User: The target here is a PIN domain nuclease from Asticcacaulis taihuensis, part of a toxin-antitoxin system; the sequence may be just one domain of the protein. The binder is a nanobody, numbered sequentially along its chain.
Target sequence: MSAILDASAILALLLKEPGSEMVATWLGEAAISSVNMAEVYSKCADRGLDPSDVKGLFAGLGVEVLSFSDRHAMVTGQLRAQTRSQGLSLGDRACLATGMVEKRRVITADRVWLTLGLDIEITSIR
Starting nanobody: QVQLVESGGGLVQAGGSLRLSCAASGSISSFNIIGWYRQAPGKQRELVAAIILGRLEIYADSVKGRFTLSRDNAKNTVYLQMNSLKPEDTAVYYCNVIYGQSYWGQGTQVTVSS

The predicted pose of the binder on its target:
């Protein structure tokens, strides 16, 4: 498993936004935090796609959904100071924390993450 | 707006075959995801098979080796070839497209008698 996807990367795939083809190249080696998957489910529901249908789709694609542990939560909190000025949400920090804890690169559609100076590899899909 | 019309459902004996069709009002090569779901009475709808970004085919474990997706881009139609049908395959089958948002057909009934 070589990459952690944030919600923006997954949504780019589902909505065929710029960068969706790059996301597709990671799918067989990808995981996503359950916190970020909750964001994905919410956005899909807004567009008339029931979360249970979305779950089946991602299981078929082989994207692993990782439980959000206390260790992930602690790192999420520790990231607050480094990310406050860029306005990263709790969900954004949960994704980054998951990448740090799991020692895997993070894939995002948000170029601001490239400026954070964190000790993890971050790839922007657009 | 995408309109989807399923056809090809019916009654078939176990071991038999059916081919479902989903005719779309738009170019199927443009769709992000196009696929088939099914819902048996009293059960939650489940994914059967899908094509992602026009090339990544996925199948539910329960249908692998028996069901095959295909498409005809000129006719804007996606097919689900269902072989070696089992009574457990009895359900209403729905075509689904994701293209900015989710679109559903009205469904076609498949009934597999033992």
């Amino acid at each position: 498993m070589s990459a952690i996807l944030d919600a923006s990367a997954i949504l780019a795939l589902l909505l065929k936004e710029p960068g969706s083809e790059m996301v597709a190249t990671w799918l067989g080696e990808a995981a996503i935090s359950s916190v970020n998957m909750a964001e994905v489910y919410s956005k899909c529901a807004d567009r008339g796609l029931d979360p249970s249908d979305v779950k089946g789709l991602f299981a078929g694609l082989g994207v692993e959904v990782l439980s959000f542990s206390d260790r992930h939560a602690m790192v999420t909190g520790q990231l607050r100071a480094q990310t406050r000025s860029q306005g990263l949400s709790l969900g954004d920090r949960a994704c980054l924390a998951t990448g740090m804890v799991e020692k895997r690169r993070v894939i995002t559609a948000d170029r601001v993450w490239l400026t954070l100076g964190l000790d993890i590899e971050i790839t922007s899909i657009r | 707006q995408v309109q989807l019309v399923e056809s090809g459902g019916g009654l078939v004996q176990a071991g038999g075959s059916l081919r479902l069709s989903c005719a779309a009002s738009g170019s199927i090569s443009s769709f992000n995801i196009i696929g088939w779901y099914r819902q048996a009475p009293g059960k939650q709808r489940e994914l059967v098979a899908a094509i992602i970004l026009g090339r990544l085919e996925i199948y539910a474990d329960s249908v692998k080796g028996r069901f095959t997706l295909s498409r005809d881009n000129a006719k804007n139609t996606v097919y689900l070839q269902m072989n070696s049908l089992k009574p457990e395959d009895t359900a209403v089958y729905y075509c689904n497209v994701i293209y900015g948002q989710s679109y559903w057909g009205q469904g076609t009934q498949v009934t597999v008698s033992s």
Where does the nanobody sit, and what holds it there?

Advisor: The site combines helical and loop residues of the target. One side runs from Leu13 to Leu27, with a leucine-rich stretch, Lys16 and Glu21; the other runs from Arg47 to Leu61, with Asp50 and Asp53 among nonpolar residues.

On the binder, CDR1 meets Leu14, Leu15, Lys16 and Leu57. CDR2 places Ile52, Leu53 and Ile58 on nonpolar surface, while Arg55 forms a salt bridge with target Glu21. CDR3 lies along Arg47 and Leu49, and framework Arg45 pairs with target Asp53. The structures and the binding outcomes discussed here are all computed, and only experiments could confirm them.

User: Start with CDR1. Asn32's side chain hydrogen-bonds to the backbone of target Leu14 and Leu15 and packs against Leu15 and Lys16. Could p.Asn32Met cost the binder some of its grip on the target?

Advisor: Yes, the predicted grip loosens greatly, so the starting design remains the parent. The model finds no dependable placement for Met32, which leaves no new contacts to compare. Methionine's side chain cannot replace asparagine's hydrogen bonds, and that may contribute.

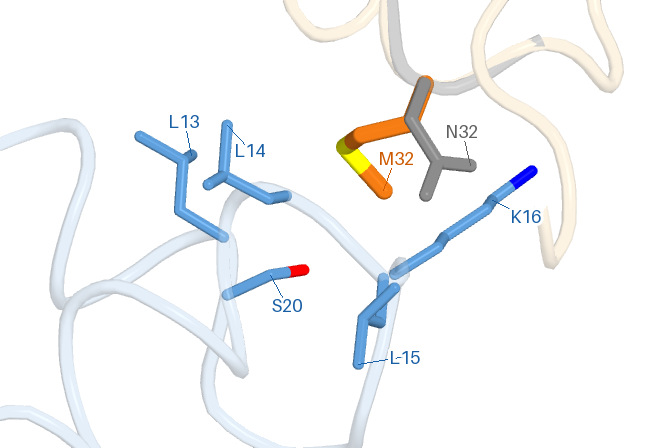
p.Asn32Met in close-up, with the old side chain gray, the new one orange and target residues, including Leu14, Leu15 and Lys16, blue. In every panel, a dashed line is a polar contact in that particular model; the text follows the consensus of the predictions, so the two can differ.

User: Now a double mutant of the same parent: p.Asn32Asp + p.Asn96Val. Asn32 has the contacts just described, and Asn96, in CDR3, only grazes target Leu49. State how the substitutions alter the interaction.

Advisor: The interaction is strongly diminished, according to the prediction, and the parent stands. Neither new side chain is placed reliably. Asp32 brings a negative charge near Lys16, which might have been expected to help, so the contacts don't explain the drop. Nor can it be assigned to one of the two mutations.

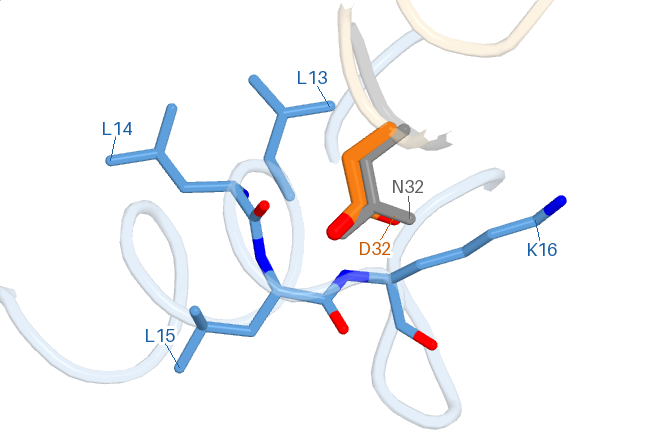
p.Asn32Asp laid onto the parent's pose, near target Leu14, Leu15 and Lys16.

User: Staying with Asn32 and its hydrogen bonds to Leu14 and Leu15, is it true that p.Asn32His would leave binding to the target unaffected?

Advisor: Yes, essentially unaffected in the prediction; the parent is retained. His32 packs on target Leu14, Leu15 and Lys16, but the side-chain hydrogen bonds are gone. The broader packing probably offsets their loss.

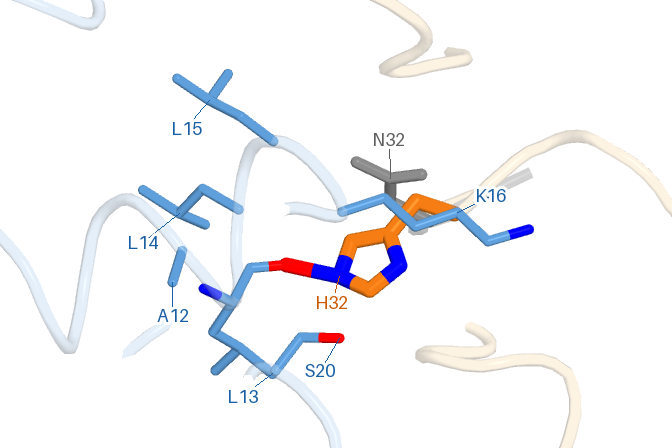
p.Asn32His beside target Leu14, Leu15 and Lys16.

User: Next, p.Asn32Asp + p.Ser102Leu. Asn32 is as before; Ser102, in CDR3, shares a backbone-to-backbone hydrogen bond with target Arg47 and packs on Leu49. Sort this mutant into one of three bins: stronger binder, weaker binder, or no change.

Advisor: Weaker binder, by a plain predicted margin, so the parent is unchanged. Asp32 still packs on Leu15 and Lys16 but lacks asparagine's hydrogen bonds. Leu102 keeps the backbone link to Arg47 and packs on Gly48 as well as Leu49. Elsewhere, Ile33 loses Leu57 and Trp104 loses Asp53. Those losses likely outweigh the gain at Gly48, though the two mutations' effects cannot be separated.

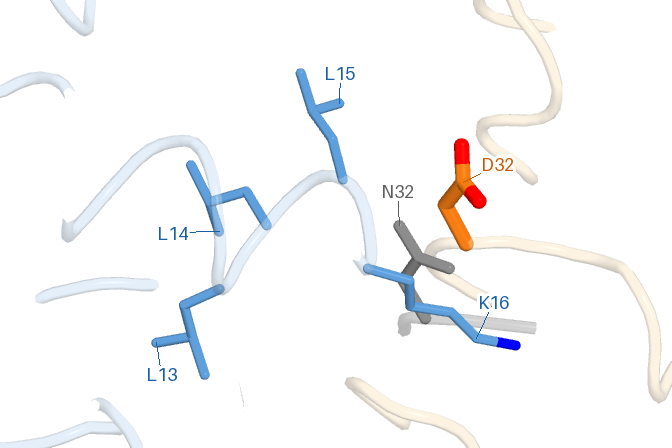
p.Asn32Asp, from the double mutant with p.Ser102Leu, near target Leu14, Leu15 and Lys16.

User: What about p.Asn32Gln + p.Ala50Tyr? Asn32 makes the same contacts, while Ala50, in CDR2, lightly touches target Leu57. Could this pair cost the binder some of its grip?

Advisor: Yes, the grip is predicted to loosen severely, and the parent stays in place. The modelled position of both new residues is too uncertain to read contacts from. Each side chain is larger than the one it replaces, so crowding is possible, but the pair doesn't show which one matters.

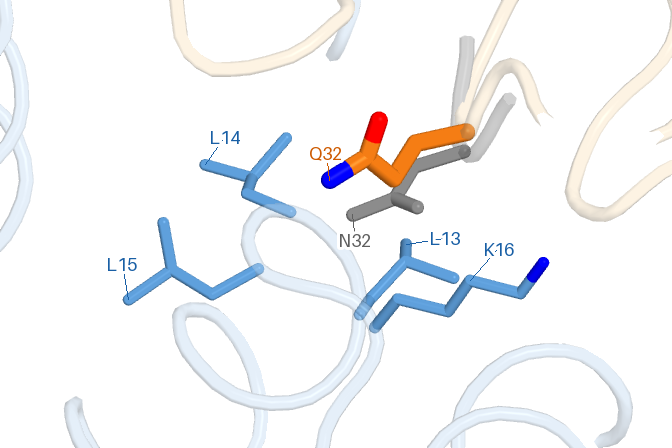
p.Asn32Gln near target Leu13, Leu14, Leu15 and Lys16.

User: Moving along CDR2, Leu56 makes slight contact with target Ala24 and Leu27. State how the p.Leu56Asp substitution alters the interaction.

Advisor: The interaction is diminished, a plain predicted loss, and the parent is kept. Asp56 holds no lasting contact with the target. A charged side chain is probably a poor match for the nonpolar surface of Ala24 and Leu27.

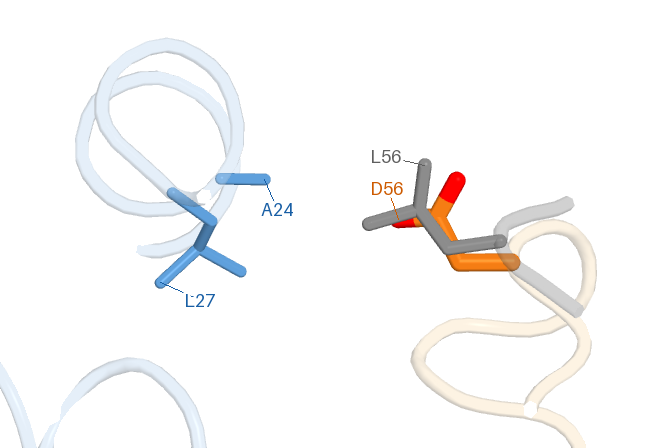
p.Leu56Asp facing target Ala24 and Leu27.

User: Back in CDR1, take p.Ser30Asp + p.Ile33Val. Ser30 hydrogen-bonds to target Lys16 through its own backbone, and Ile33 packs on Leu57. Is it true that this pair would leave binding unaffected?

Advisor: No, binding would rise plainly in the prediction, and this double mutant becomes the parent. Curiously, the listed contacts get lighter: Asp30 just brushes Lys16, and Val33 skims Leu14 and Leu57. Asp30's negative charge near the positive Lys16 may help, but no salt bridge is seen, and the two mutations' shares are unknown.

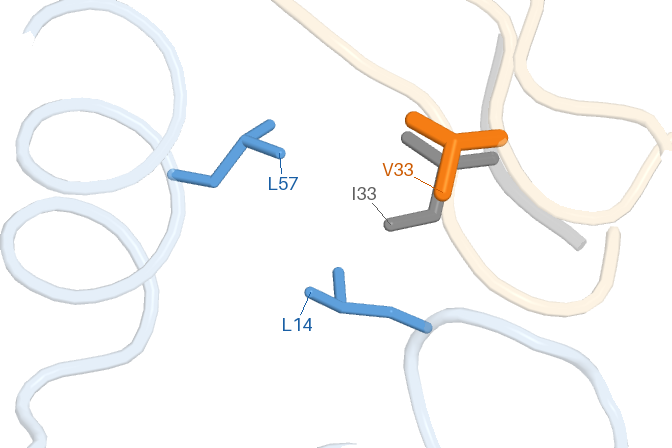
p.Ile33Val near target Leu14 and Leu57.

User: With Asp30 and Val33 in the parent, Asn32 still hydrogen-bonds to the backbone of Leu14 and Leu15 and packs on Leu15 and Lys16. Sort p.Asn32Ala: stronger binder, weaker binder, or no change?

Advisor: Stronger binder, by a plain predicted margin; Ala32 joins Asp30 and Val33 in the parent. It gives up the side-chain hydrogen bonds but still packs on Leu15 and Lys16. Ser102 also gains a side-chain hydrogen bond to the backbone of Gly48. A small nonpolar residue seems to suit this patch, and the lost hydrogen bonds look dispensable in this background.

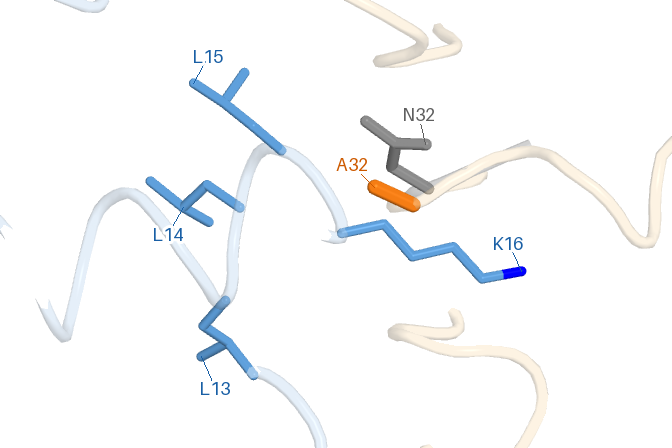
p.Asn32Ala beside target Leu14, Leu15 and Lys16.

User: From that parent, consider p.Ile58Trp + p.Ser102Tyr. Ile58, in CDR2, packs on target Leu57, Gly60 and Leu61. Ser102 bonds to the backbones of Arg47 and Gly48 and packs on Gly48 and Leu49. Could the pair cost the binder some of its grip?

Advisor: Yes, the grip is predicted to loosen dramatically, leaving the parent as it was. Neither aromatic residue gets a trustworthy position in the model. Both mutations add considerable bulk where the parent already fits closely, so a clash is plausible, but either could be responsible.

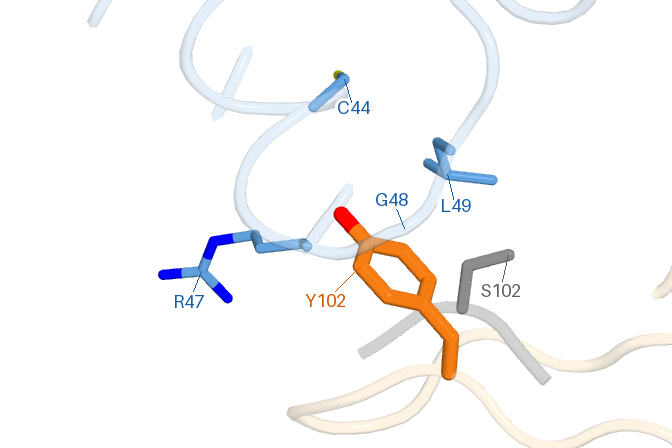
p.Ser102Tyr near target Arg47, Gly48 and Leu49.

User: Tyr99, in CDR3, has no lasting contact with the target. State how the p.Tyr99Leu substitution alters the interaction.

Advisor: It leaves the interaction essentially unaltered in the prediction, so the parent continues without it. Leu99 does pack on Leu15 and Lys16. Ala32 shifts its packing from Leu15 to Leu14, Val33 packs on Leu57, and Gly100 exchanges a hydrogen bond to Arg47 for one with Leu14's backbone. Leu47 loses Gly56. The new nonpolar contacts are probably balanced by the losses.

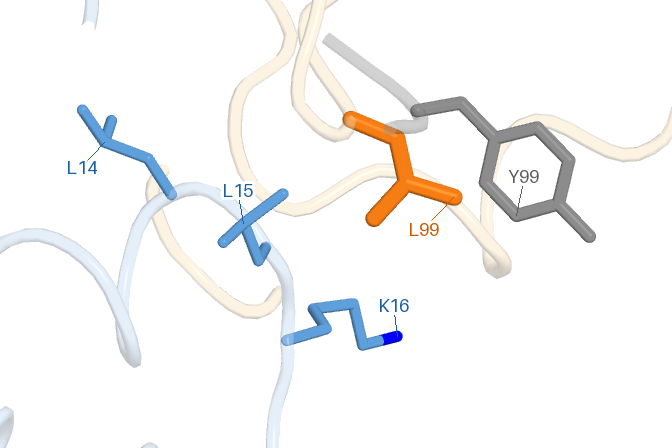
p.Tyr99Leu near target Leu14, Leu15 and Lys16.

User: Now p.Arg55Asn + p.Ser102Arg. Arg55 forms the salt bridge with target Glu21; Ser102 makes its hydrogen bonds to Arg47 and Gly48 and packs on Gly48 and Leu49. Is it true that binding would be unaffected?

Advisor: No, binding would drop steeply in the prediction, and the parent holds. The model can't settle either replacement. Asparagine is neutral, so it cannot restore the salt bridge with Glu21, while Arg102 brings positive charge close to target Arg47. Either change could hurt, and the pair doesn't separate them.

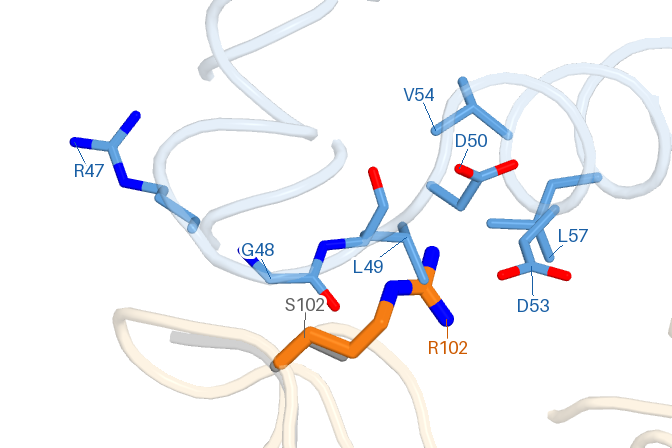
p.Ser102Arg laid onto the parent's pose, near target Arg47, Gly48, Leu49 and Asp50.

User: Consider p.Asp30Phe + p.Ala32Phe in CDR1. Asp30 lightly touches target Lys16, and Ala32 packs on Leu15 and Lys16. Stronger binder, weaker binder, or no change?

Advisor: Weaker binder, with a large predicted loss; the parent is not replaced. Neither phenylalanine has a reliable modelled location. Two bulky rings may be too much for this close-packed area, though the contacts cannot confirm it or single out one position.

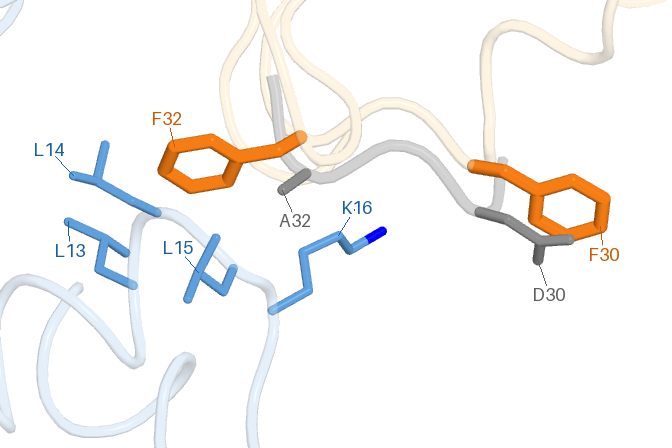
p.Asp30Phe + p.Ala32Phe near target Leu14, Leu15 and Lys16.

User: At the same two positions, with the same parent contacts, could p.Asp30Lys + p.Ala32Val cost the binder some of its grip?

Advisor: Yes, the predicted grip loosens very markedly, and the parent carries on. Again, the new side chains lack a clear placement. Lys30 would put a positive charge near target Lys16, so repulsion is a reasonable suspicion. Val32's contribution remains unknown.

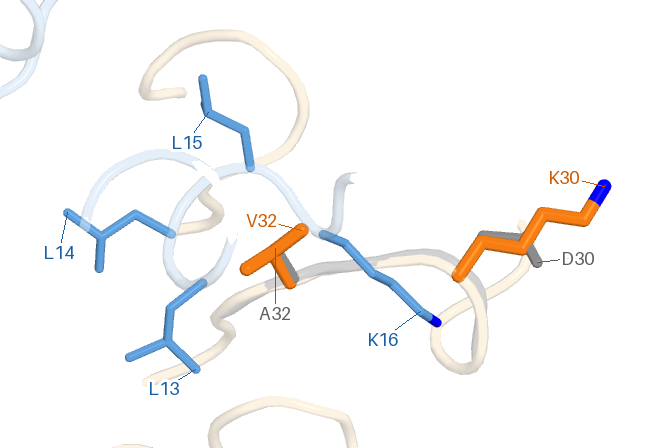
p.Asp30Lys + p.Ala32Val laid onto the parent's pose, near target Leu15 and Lys16.

User: Next is p.Phe31Gly + p.Ile52Tyr. Phe31, in CDR1, lightly meets target Lys16; Ile52, in CDR2, packs on Leu13 and Leu61. State how the substitutions alter the interaction.

Advisor: The interaction is heavily diminished in the prediction, and the parent survives. No firm arrangement emerges for Gly31 or Tyr52. Tyrosine is larger and more polar than isoleucine, so it may suit the leucine-lined spot poorly, but losing Phe31's side chain could matter too.

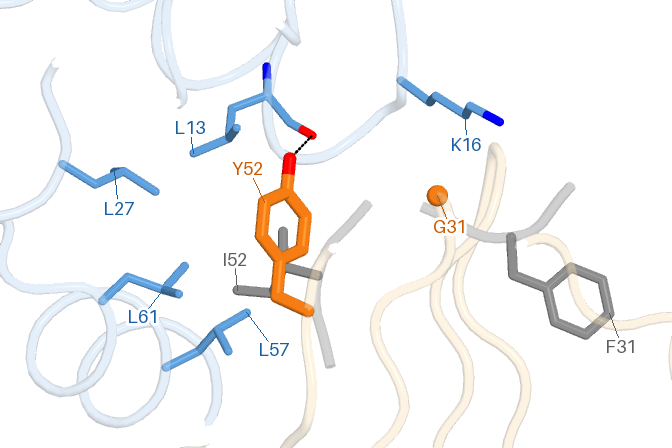
p.Phe31Gly + p.Ile52Tyr near target Leu13, Lys16 and Leu61.

User: What of p.Ile52Gly + p.Leu53Val? Ile52 packs on Leu13 and Leu61, and neighboring Leu53 packs on Leu13, Lys16, Ser20 and Glu21. Is it true that binding would be unaffected?

Advisor: No, binding would fall sharply in the prediction; the parent stays. Gly52 has no stable target contact, and Val53 keeps Lys16, Ser20 and Glu21 but not Leu13. The Arg55 salt bridge with Glu21 and Ser102's side-chain bond to Gly48 also disappear. Reduced nonpolar side-chain volume likely weakens this region, with the shares of the two mutations unresolved.

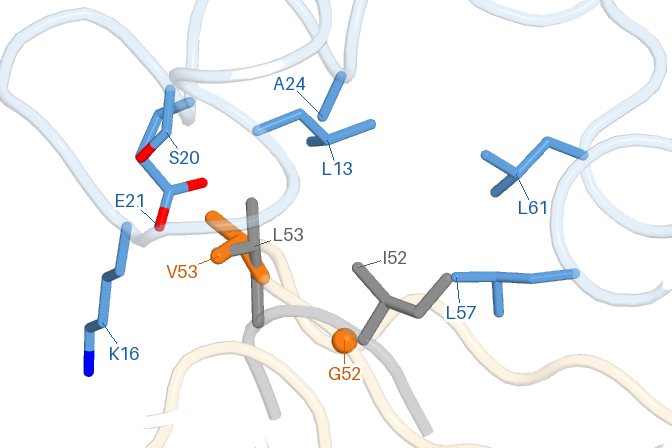
p.Ile52Gly + p.Leu53Val near target Leu13, Lys16, Glu21 and Leu61.

User: Arg55 can also be changed alone. It forms the salt bridge with target Glu21. Sort p.Arg55Tyr: stronger binder, weaker binder, or no change?

Advisor: Weaker binder, and by a large predicted margin, so Arg55 remains in the parent. Tyr55 cannot be positioned with confidence. Tyrosine lacks arginine's positive charge and cannot form that salt bridge, which is a likely reason for the loss.

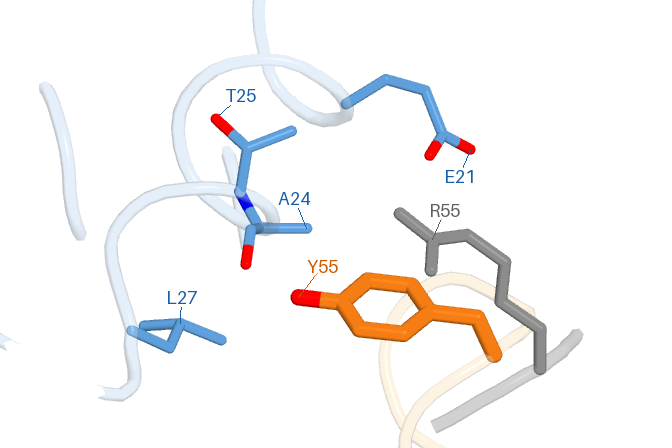
p.Arg55Tyr laid onto the parent's pose, near target Glu21, Ala24 and Leu27.

User: Consider p.Ile52Val + p.Ser102Ala. Ile52 packs on Leu13 and Leu61. Ser102 has its backbone link to Arg47, its side-chain bond to Gly48's backbone, and packing on Gly48 and Leu49. Could this pair cost the binder some of its grip?

Advisor: No, the grip is predicted to tighten plainly, and the pair enters the parent. Val52 keeps Leu61 but drops Leu13. Ala102 retains the Arg47 link and its packing, without the side-chain bond to Gly48. Ile98 gains Leu14, while Leu47 loses Leu57. Small nonpolar side chains appear to fit both places, but the contact changes are mixed and don't apportion the benefit.

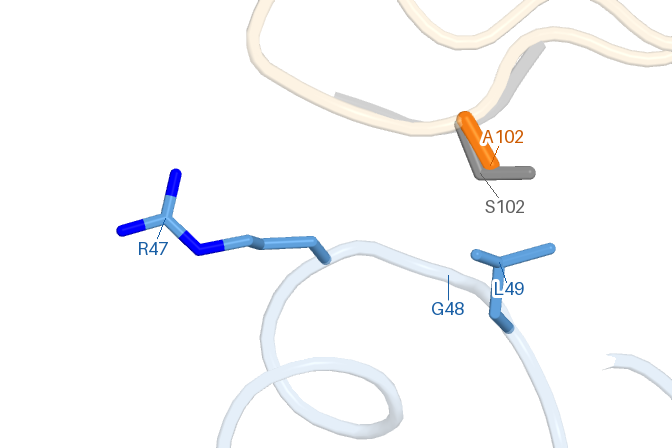
p.Ser102Ala near target Arg47, Gly48 and Leu49.

User: Which design is best overall, and how does it compare with the start?

Advisor: The last mutant is the best, with a large predicted gain over the start. It carries p.Ser30Asp + p.Asn32Ala + p.Ile33Val + p.Ile52Val + p.Ser102Ala.
Final nanobody: QVQLVESGGGLVQAGGSLRLSCAASGSISDFAVIGWYRQAPGKQRELVAAIVLGRLEIYADSVKGRFTLSRDNAKNTVYLQMNSLKPEDTAVYYCNVIYGQAYWGQGTQVTVSS

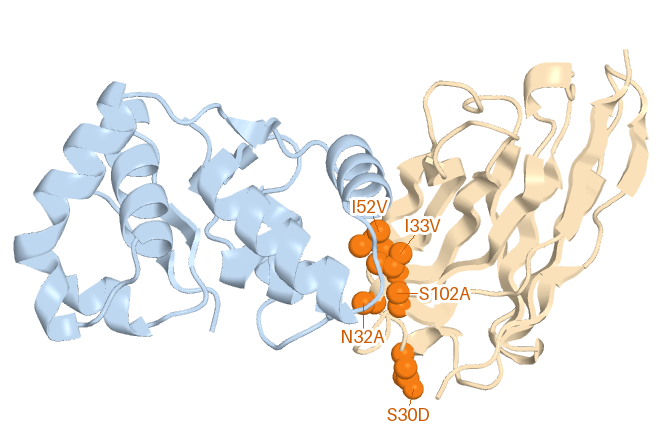
The whole final complex, with the target pale blue, the binder pale orange and the side chains that differ from the start shown as orange spheres.

User: So what does this target want from a binder?

Advisor: The predictions favor a nonpolar core ringed by a few well-placed charges. In CDR2, that means Val52 on target Leu61, Leu53 on Leu13, Lys16 and Ser20, and Ile58 on Leu57, Gly60 and Leu61. Glycine or tyrosine at 52 appears only in losing pairs. Leu56 is better left nonpolar than made aspartate.

Arg55 should stay: its salt bridge with Glu21 is part of the final interface, and tyrosine alone brings a large predicted loss. Framework Arg45, paired with Asp50 and Asp53, and Tyr37 and Trp104, both at Asp53, are also worth preserving, though none is tested by mutation.

In CDR1, alanine is the best choice seen at 32. Histidine matches asparagine in the starting background, but methionine fails alone; aspartate, glutamine, phenylalanine and valine fail only in combinations, so their own effects are less certain. Asp30 with Val33 is favored as a pair, while lysine or phenylalanine at 30 occurs in losing pairs.

In CDR3, keep Ile98 on Leu14 and Leu49, and a small residue at 102 beside Arg47, Gly48 and Leu49. Alanine there wins together with Val52; leucine, tyrosine and arginine each sit in losing pairs. Position 99 tolerates leucine without a predicted gain. Above all, avoid judging a mutation by its contact count: some of the predicted improvements here come with fewer hydrogen bonds.